Mutating a nanobody against a Spirabiliibacterium surface adhesin

The surface covered by this nanobody was a stretch of beta strands, the loops around them and the start of a helix. It offered greasy methionine, leucine and isoleucine side chains, along with charged residues and exposed loop backbone. The target was a surface-adhesin E family protein from Spirabiliibacterium, possibly a single domain of it.

Target sequence: MKKWIIFCLGMCSLSTWANQWHYIADTLTGDKIYINLQRSRVLTDRVWVKVNFKKPRNDLGEQKGITHLMMEYQYSCDDWTIANRQTLIYGKHNKKIGQETNKKPQAQPMPDTAKDGILKTICRK

Starting nanobody: QVQLVESGGGPVEAGGSLRLSCAASGRTSSIYAMAWFRQAPGKEREFLSVLRLSDGSTSIADSVKGRFTMSRDPAKITVYLQMNGLKPEDTAVYYCAAALSALFPTGRDSLFYDDWGQGTQVTVSS

All structures and binding effects described here were computed, and none was measured. Residues are numbered sequentially along each chain, without an antibody numbering scheme. The starting design touched the target mainly through CDR3, its third binding loop, where all mutations lay unless noted. Each mutant was made from the best design so far and compared with it.

1. The first mutant combined Ser110→Ile and Tyr113→Asp. The serine had rested on target Thr113, while the tyrosine only grazed target Lys115. Predicted affinity fell sharply. No reliable bound arrangement emerged, so the contacts could not show whether the added bulk, the new charge or the lost ring mattered most.

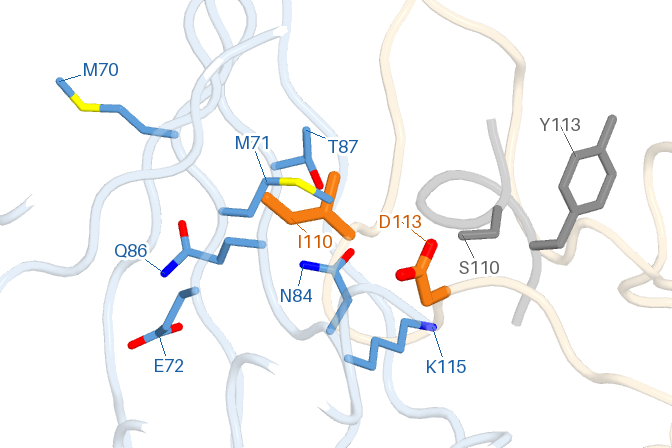
Ser110→Ile and Tyr113→Asp are laid onto the earlier pose, with old side chains gray, new ones orange and target residues, including Met71 and Lys115, blue. Only one of the repeated predictions is pictured each time, with dashes for its possible hydrogen bonds; the text goes by what most predictions agree on, which may be fewer bonds.

2. Thr106→Asp was paired with Gly107→Arg. The threonine had hydrogen-bonded to the backbone of target loop residues Asp59, Leu60 and Gly61, and the glycine brushed Leu60. Predicted binding was weaker, and the nanobody could not be placed with confidence. Aspartate lacks threonine's hydrogen-donating hydroxyl, which may have mattered, but either mutation could have been responsible.

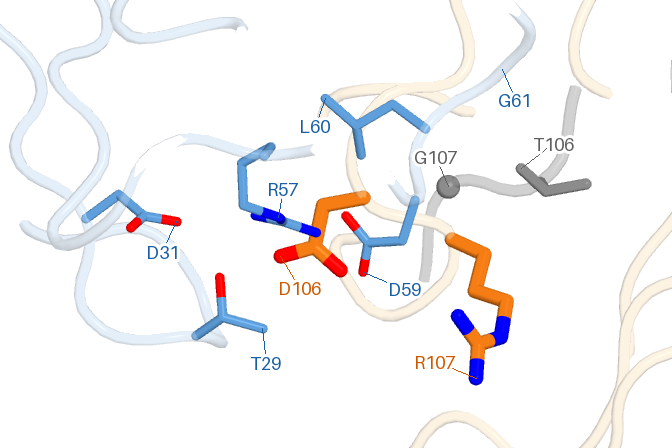
Thr106→Asp and Gly107→Arg are laid onto the earlier pose beside target Asp59, Leu60 and Gly61.

3. Ser101→Asn altered a residue that hydrogen-bonded to Glu100 on a target strand. The mutation was predicted to be damaging, and it left the bound structure uncertain. Asparagine can also donate hydrogen bonds, so the serine's shorter reach may have been what suited this site.

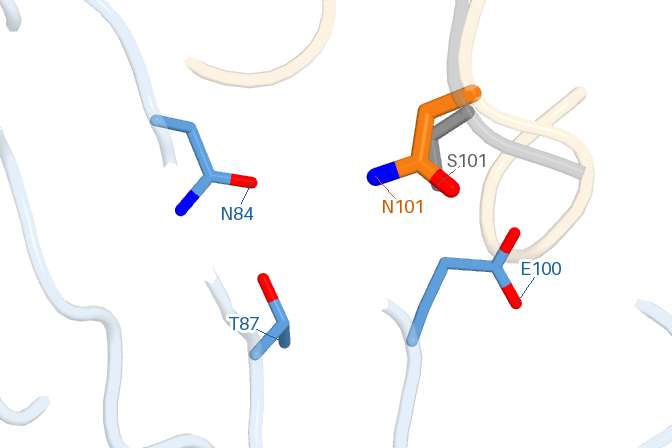
Ser101→Asn is shown with target Asn84, Thr87 and Glu100.

4. Leu111→Trp and Phe112→Ile came together. The leucine had nestled against target Met71 and Ala114, between strand and helix, and the phenylalanine against target Leu60. Predicted affinity decreased greatly, with no dependable model of the complex. Both positions stayed hydrophobic, suggesting that shape mattered as well as greasiness.

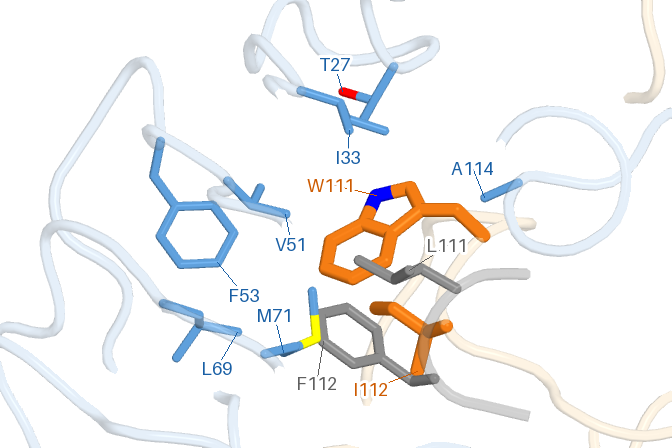
Leu111→Trp and Phe112→Ile appear among target Phe53, Leu69, Met71 and Ala114.

5. Gly107→Arg was next made alone, at the glycine that lightly touched target Leu60. Predicted affinity fell, and the nanobody's placement was unclear. Arginine was thus unfavorable even with binder Thr106 intact, perhaps because the loop needed glycine's flexibility or small size.

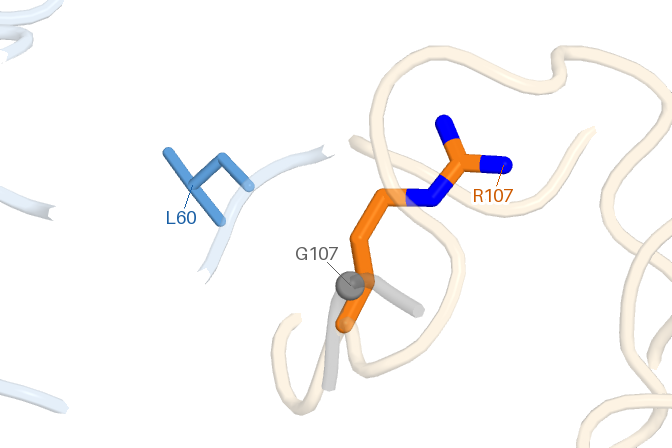
Gly107→Arg is shown beside target Leu60.

6. Leu103→Arg replaced a side chain lying against target strand residues Ile89 and Glu100. Predicted binding was much weaker, and no convincing complex formed. Although the glutamate offered an opposite charge, leucine's nonpolar cover over the isoleucine was probably worth more than a possible salt bridge.

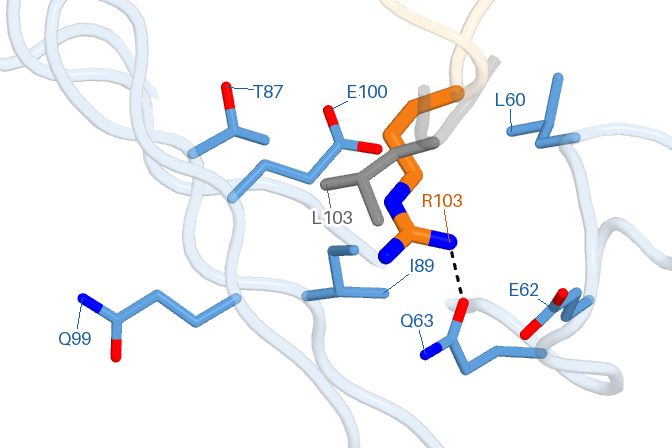
Leu103→Arg appears with target Thr87, Ile89 and Glu100.

7. Leu111→Phe put an aromatic ring where leucine had met target Met71 and Ala114. This was predicted to be damaging. The new contacts could not be trusted, but a broad, rigid ring may have fitted poorly between strand and helix.

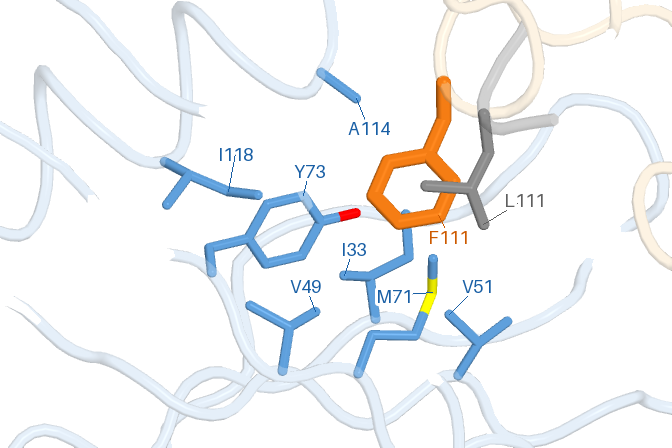
Leu111→Phe is shown among target Val51, Met71, Tyr73 and Ala114.

8. Phe104→Met accompanied Leu111→His. The phenylalanine had spanned target Leu60, Leu69, Thr87 and Ile89, and the leucine touched target Met71 and Ala114. Predicted affinity fell steeply, leaving no credible bound structure. Losing a wide aromatic contact and placing a polar ring in a greasy site were both plausible causes.

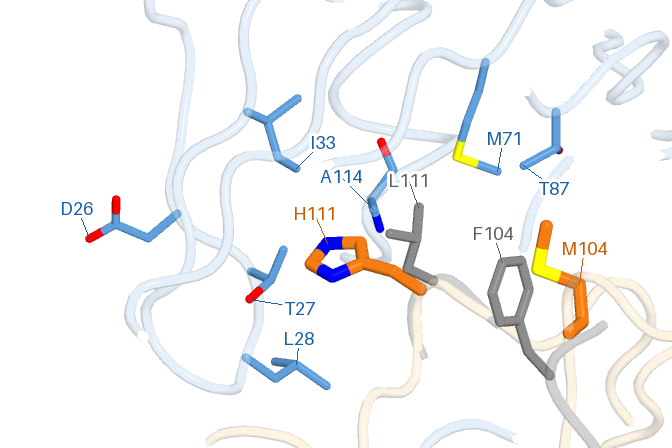
Phe104→Met and Leu111→His are laid onto the earlier pose near target Met71, Thr87 and Ala114.

9. Pro105→Val was combined with Leu111→Ile. The proline had leaned on target Gly61, and the leucine on target Met71 and Ala114. Predicted affinity rose, and both mutations were carried forward. Binder Val105 made a backbone-to-backbone hydrogen bond with target Leu60, while the isoleucine kept the leucine's partners. Valine has the backbone NH that proline lacks, which may explain the gain, although neither mutation was tested alone.

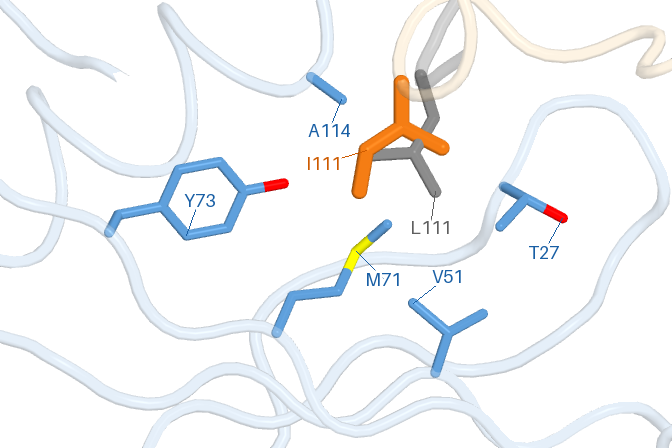
Leu111→Ile is shown among target Val51, Met71, Tyr73 and Ala114.

10. Phe112→Trp enlarged a ring that, in the best design so far, touched target Phe53 and Leu60. Predicted affinity decreased. The tryptophan kept Phe53 but exchanged Leu60 for target Leu69, and binder Gln39 lost its contact with target Asp112. The larger ring may have unsettled the surrounding fit.

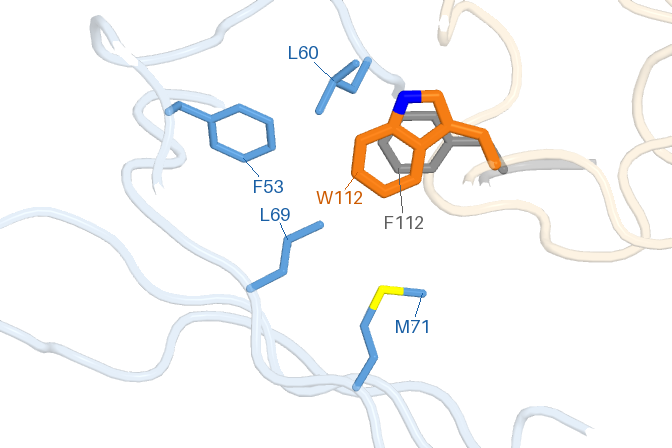
Phe112→Trp appears with target Phe53, Leu60, Leu69 and Met71.

11. Leu100→Asn and Ser101→Gly changed neighbors that had, respectively, rested on target Lys104 and hydrogen-bonded to target Glu100. The pair was predicted to be severely damaging, and its binding geometry was unresolved. Removing a nonpolar contact and a hydroxyl while loosening the backbone could all have contributed.

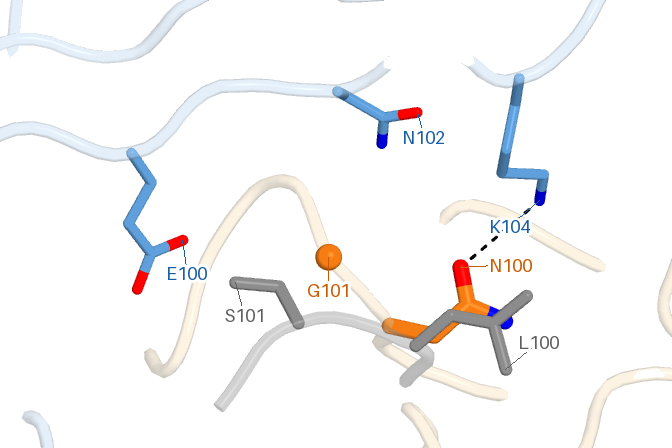
Leu100→Asn and Ser101→Gly are shown with target Glu100, Asn102 and Lys104.

12. Ala102→Lys lengthened a residue that scarcely reached target Glu100. Predicted binding was stronger, and this mutant became the best design so far. The lysine hydrogen-bonded to that glutamate through its own backbone. Its positive charge may also have suited the acidic neighbor, though no salt bridge appeared.

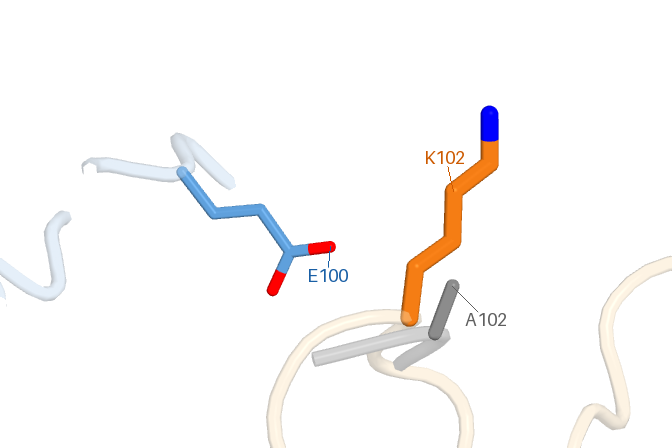
Ala102→Lys is shown beside target Glu100.

13. Ser101→Arg and Lys102→Gly replaced two hydrogen-bond partners of target Glu100. There was a large decrease in predicted affinity. The arginine bonded to target Asn84 instead, and the glycine made only glancing contacts. Binder Leu103 also left target Glu100, binder Arg52 lost its salt bridge to target Glu62, and binder Thr106 lost its backbone-to-backbone bond with target Leu60. Releasing Glu100 seemed to disturb the interface well beyond the mutated pair.

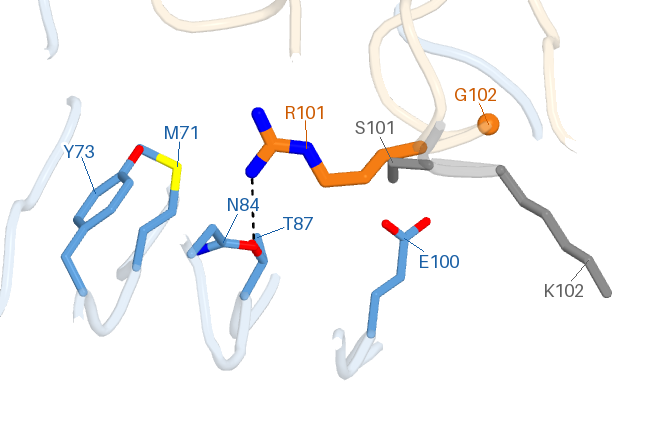
Ser101→Arg and Lys102→Gly appear with target Asn84, Thr87 and Glu100.

14. Ser110→Asp added a charge where serine had touched target Thr113 and hydrogen-bonded to the backbone of target Ala114. It was predicted to be advantageous and was kept. Aspartate preserved both contacts and also reached target Leu28. Binder Phe37 gained contact with that leucine and binder Asp109 gained hydrogen bonds to target Thr29, while binder Gln39 lost a hydrogen bond to target Asp112 and binder Trp116 left target Thr113. Ala114 begins a target helix, where free backbone NH groups often favor a carboxylate, a likely reason for the gain.

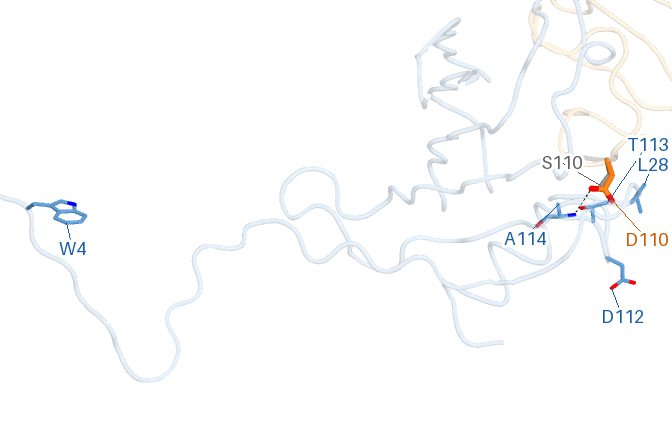
Ser110→Asp is shown with target Leu28, Asp112, Thr113 and Ala114.

15. Phe104→Ser came with Asp109→Lys. The ring had covered target Leu60, Leu69, Thr87 and Ile89, while the aspartate lay against target Thr27 and hydrogen-bonded to target Leu28 and Thr29. Predicted binding was far weaker. The nanobody shifted, the serine merely skimmed Leu60, and the lysine retained only Thr27. Binder Ile111 gained target Tyr73, but binder Phe37, Arg52 and Val105 lost their links to target Leu28, Glu62 and Leu60, respectively. Lost packing and lost hydrogen bonds probably both contributed.

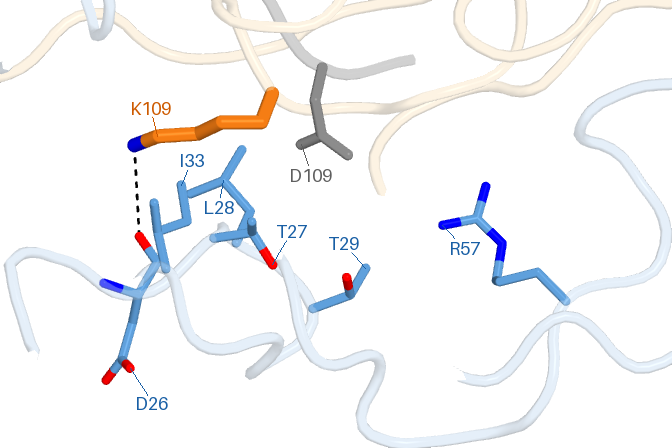
Asp109→Lys appears beside target Thr27, Leu28 and Thr29.

16. Arg52→Tyr, in CDR2, was paired with Asp114→Gln. The arginine had formed a salt bridge with target Glu62, and the aspartate with target Lys104 and Lys115. Predicted affinity fell greatly, and no reliable complex remained. Both replacements were neutral, so lost charge pairing was the likely cause, though their shares could not be separated.

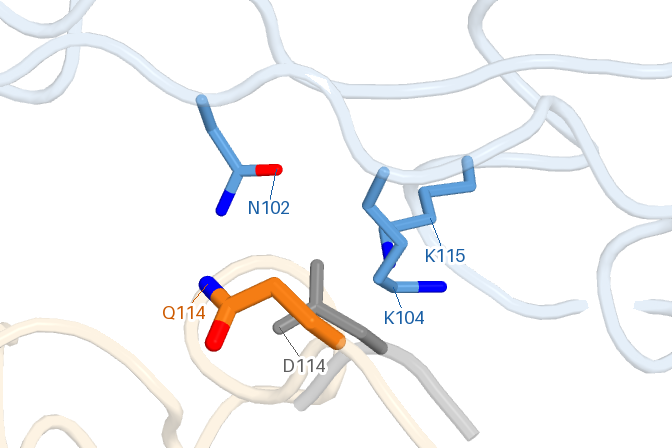
Asp114→Gln is shown with target Asn102, Lys104 and Lys115.

The best design overall was mutant 14, carrying Ala102→Lys, Pro105→Val, Ser110→Asp and Leu111→Ile. Its predicted binding was far stronger than that of the starting nanobody, and its interface was modelled with confidence.

Final nanobody: QVQLVESGGGPVEAGGSLRLSCAASGRTSSIYAMAWFRQAPGKEREFLSVLRLSDGSTSIADSVKGRFTMSRDPAKITVYLQMNGLKPEDTAVYYCAAALSKLFVTGRDDIFYDDWGQGTQVTVSS

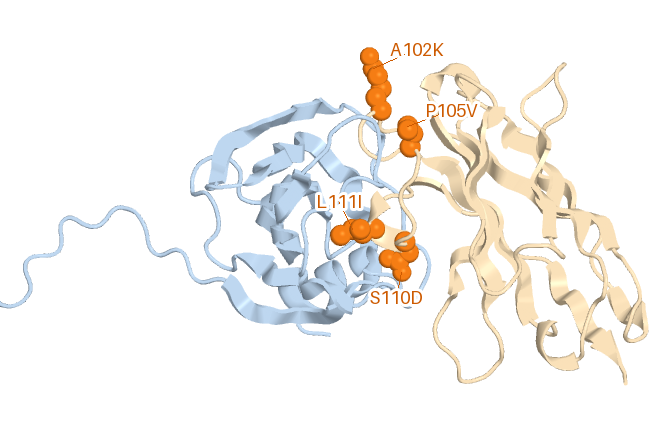
The whole final complex is shown with the target pale blue, the binder pale orange and the side chains that differ from the start as orange spheres.

Against this target, the predictions favored a CDR3 with closely fitted hydrophobic side chains. Binder Leu103 and Phe104 covered the strand surface around target Thr87 and Ile89, an aliphatic residue at binder position 111 met target Met71 and Ala114, and binder Phe112 lay on target Leu60 and Leu69. Framework residues Arg45, Tyr95 and Trp116 added packing on target Met110, though they were never varied.

Around this core, the predictions favored specific polar contacts. Binder Ser101 and the backbone of Lys102 held target Glu100, while binder Val105 and Thr106, followed by Gly107, ran along the target's Leu60 loop. Aspartates at binder positions 109 and 110 bonded to target backbone, and binder Arg52 and Asp114 paired with opposite charges.

Single mutations argued against larger rings at binder positions 111 and 112, arginine at 103 or 107, and asparagine at 101. Paired mutations suggested, less directly, that a design should also avoid giving up the ring at 104, the aspartate at 109 or the salt bridges.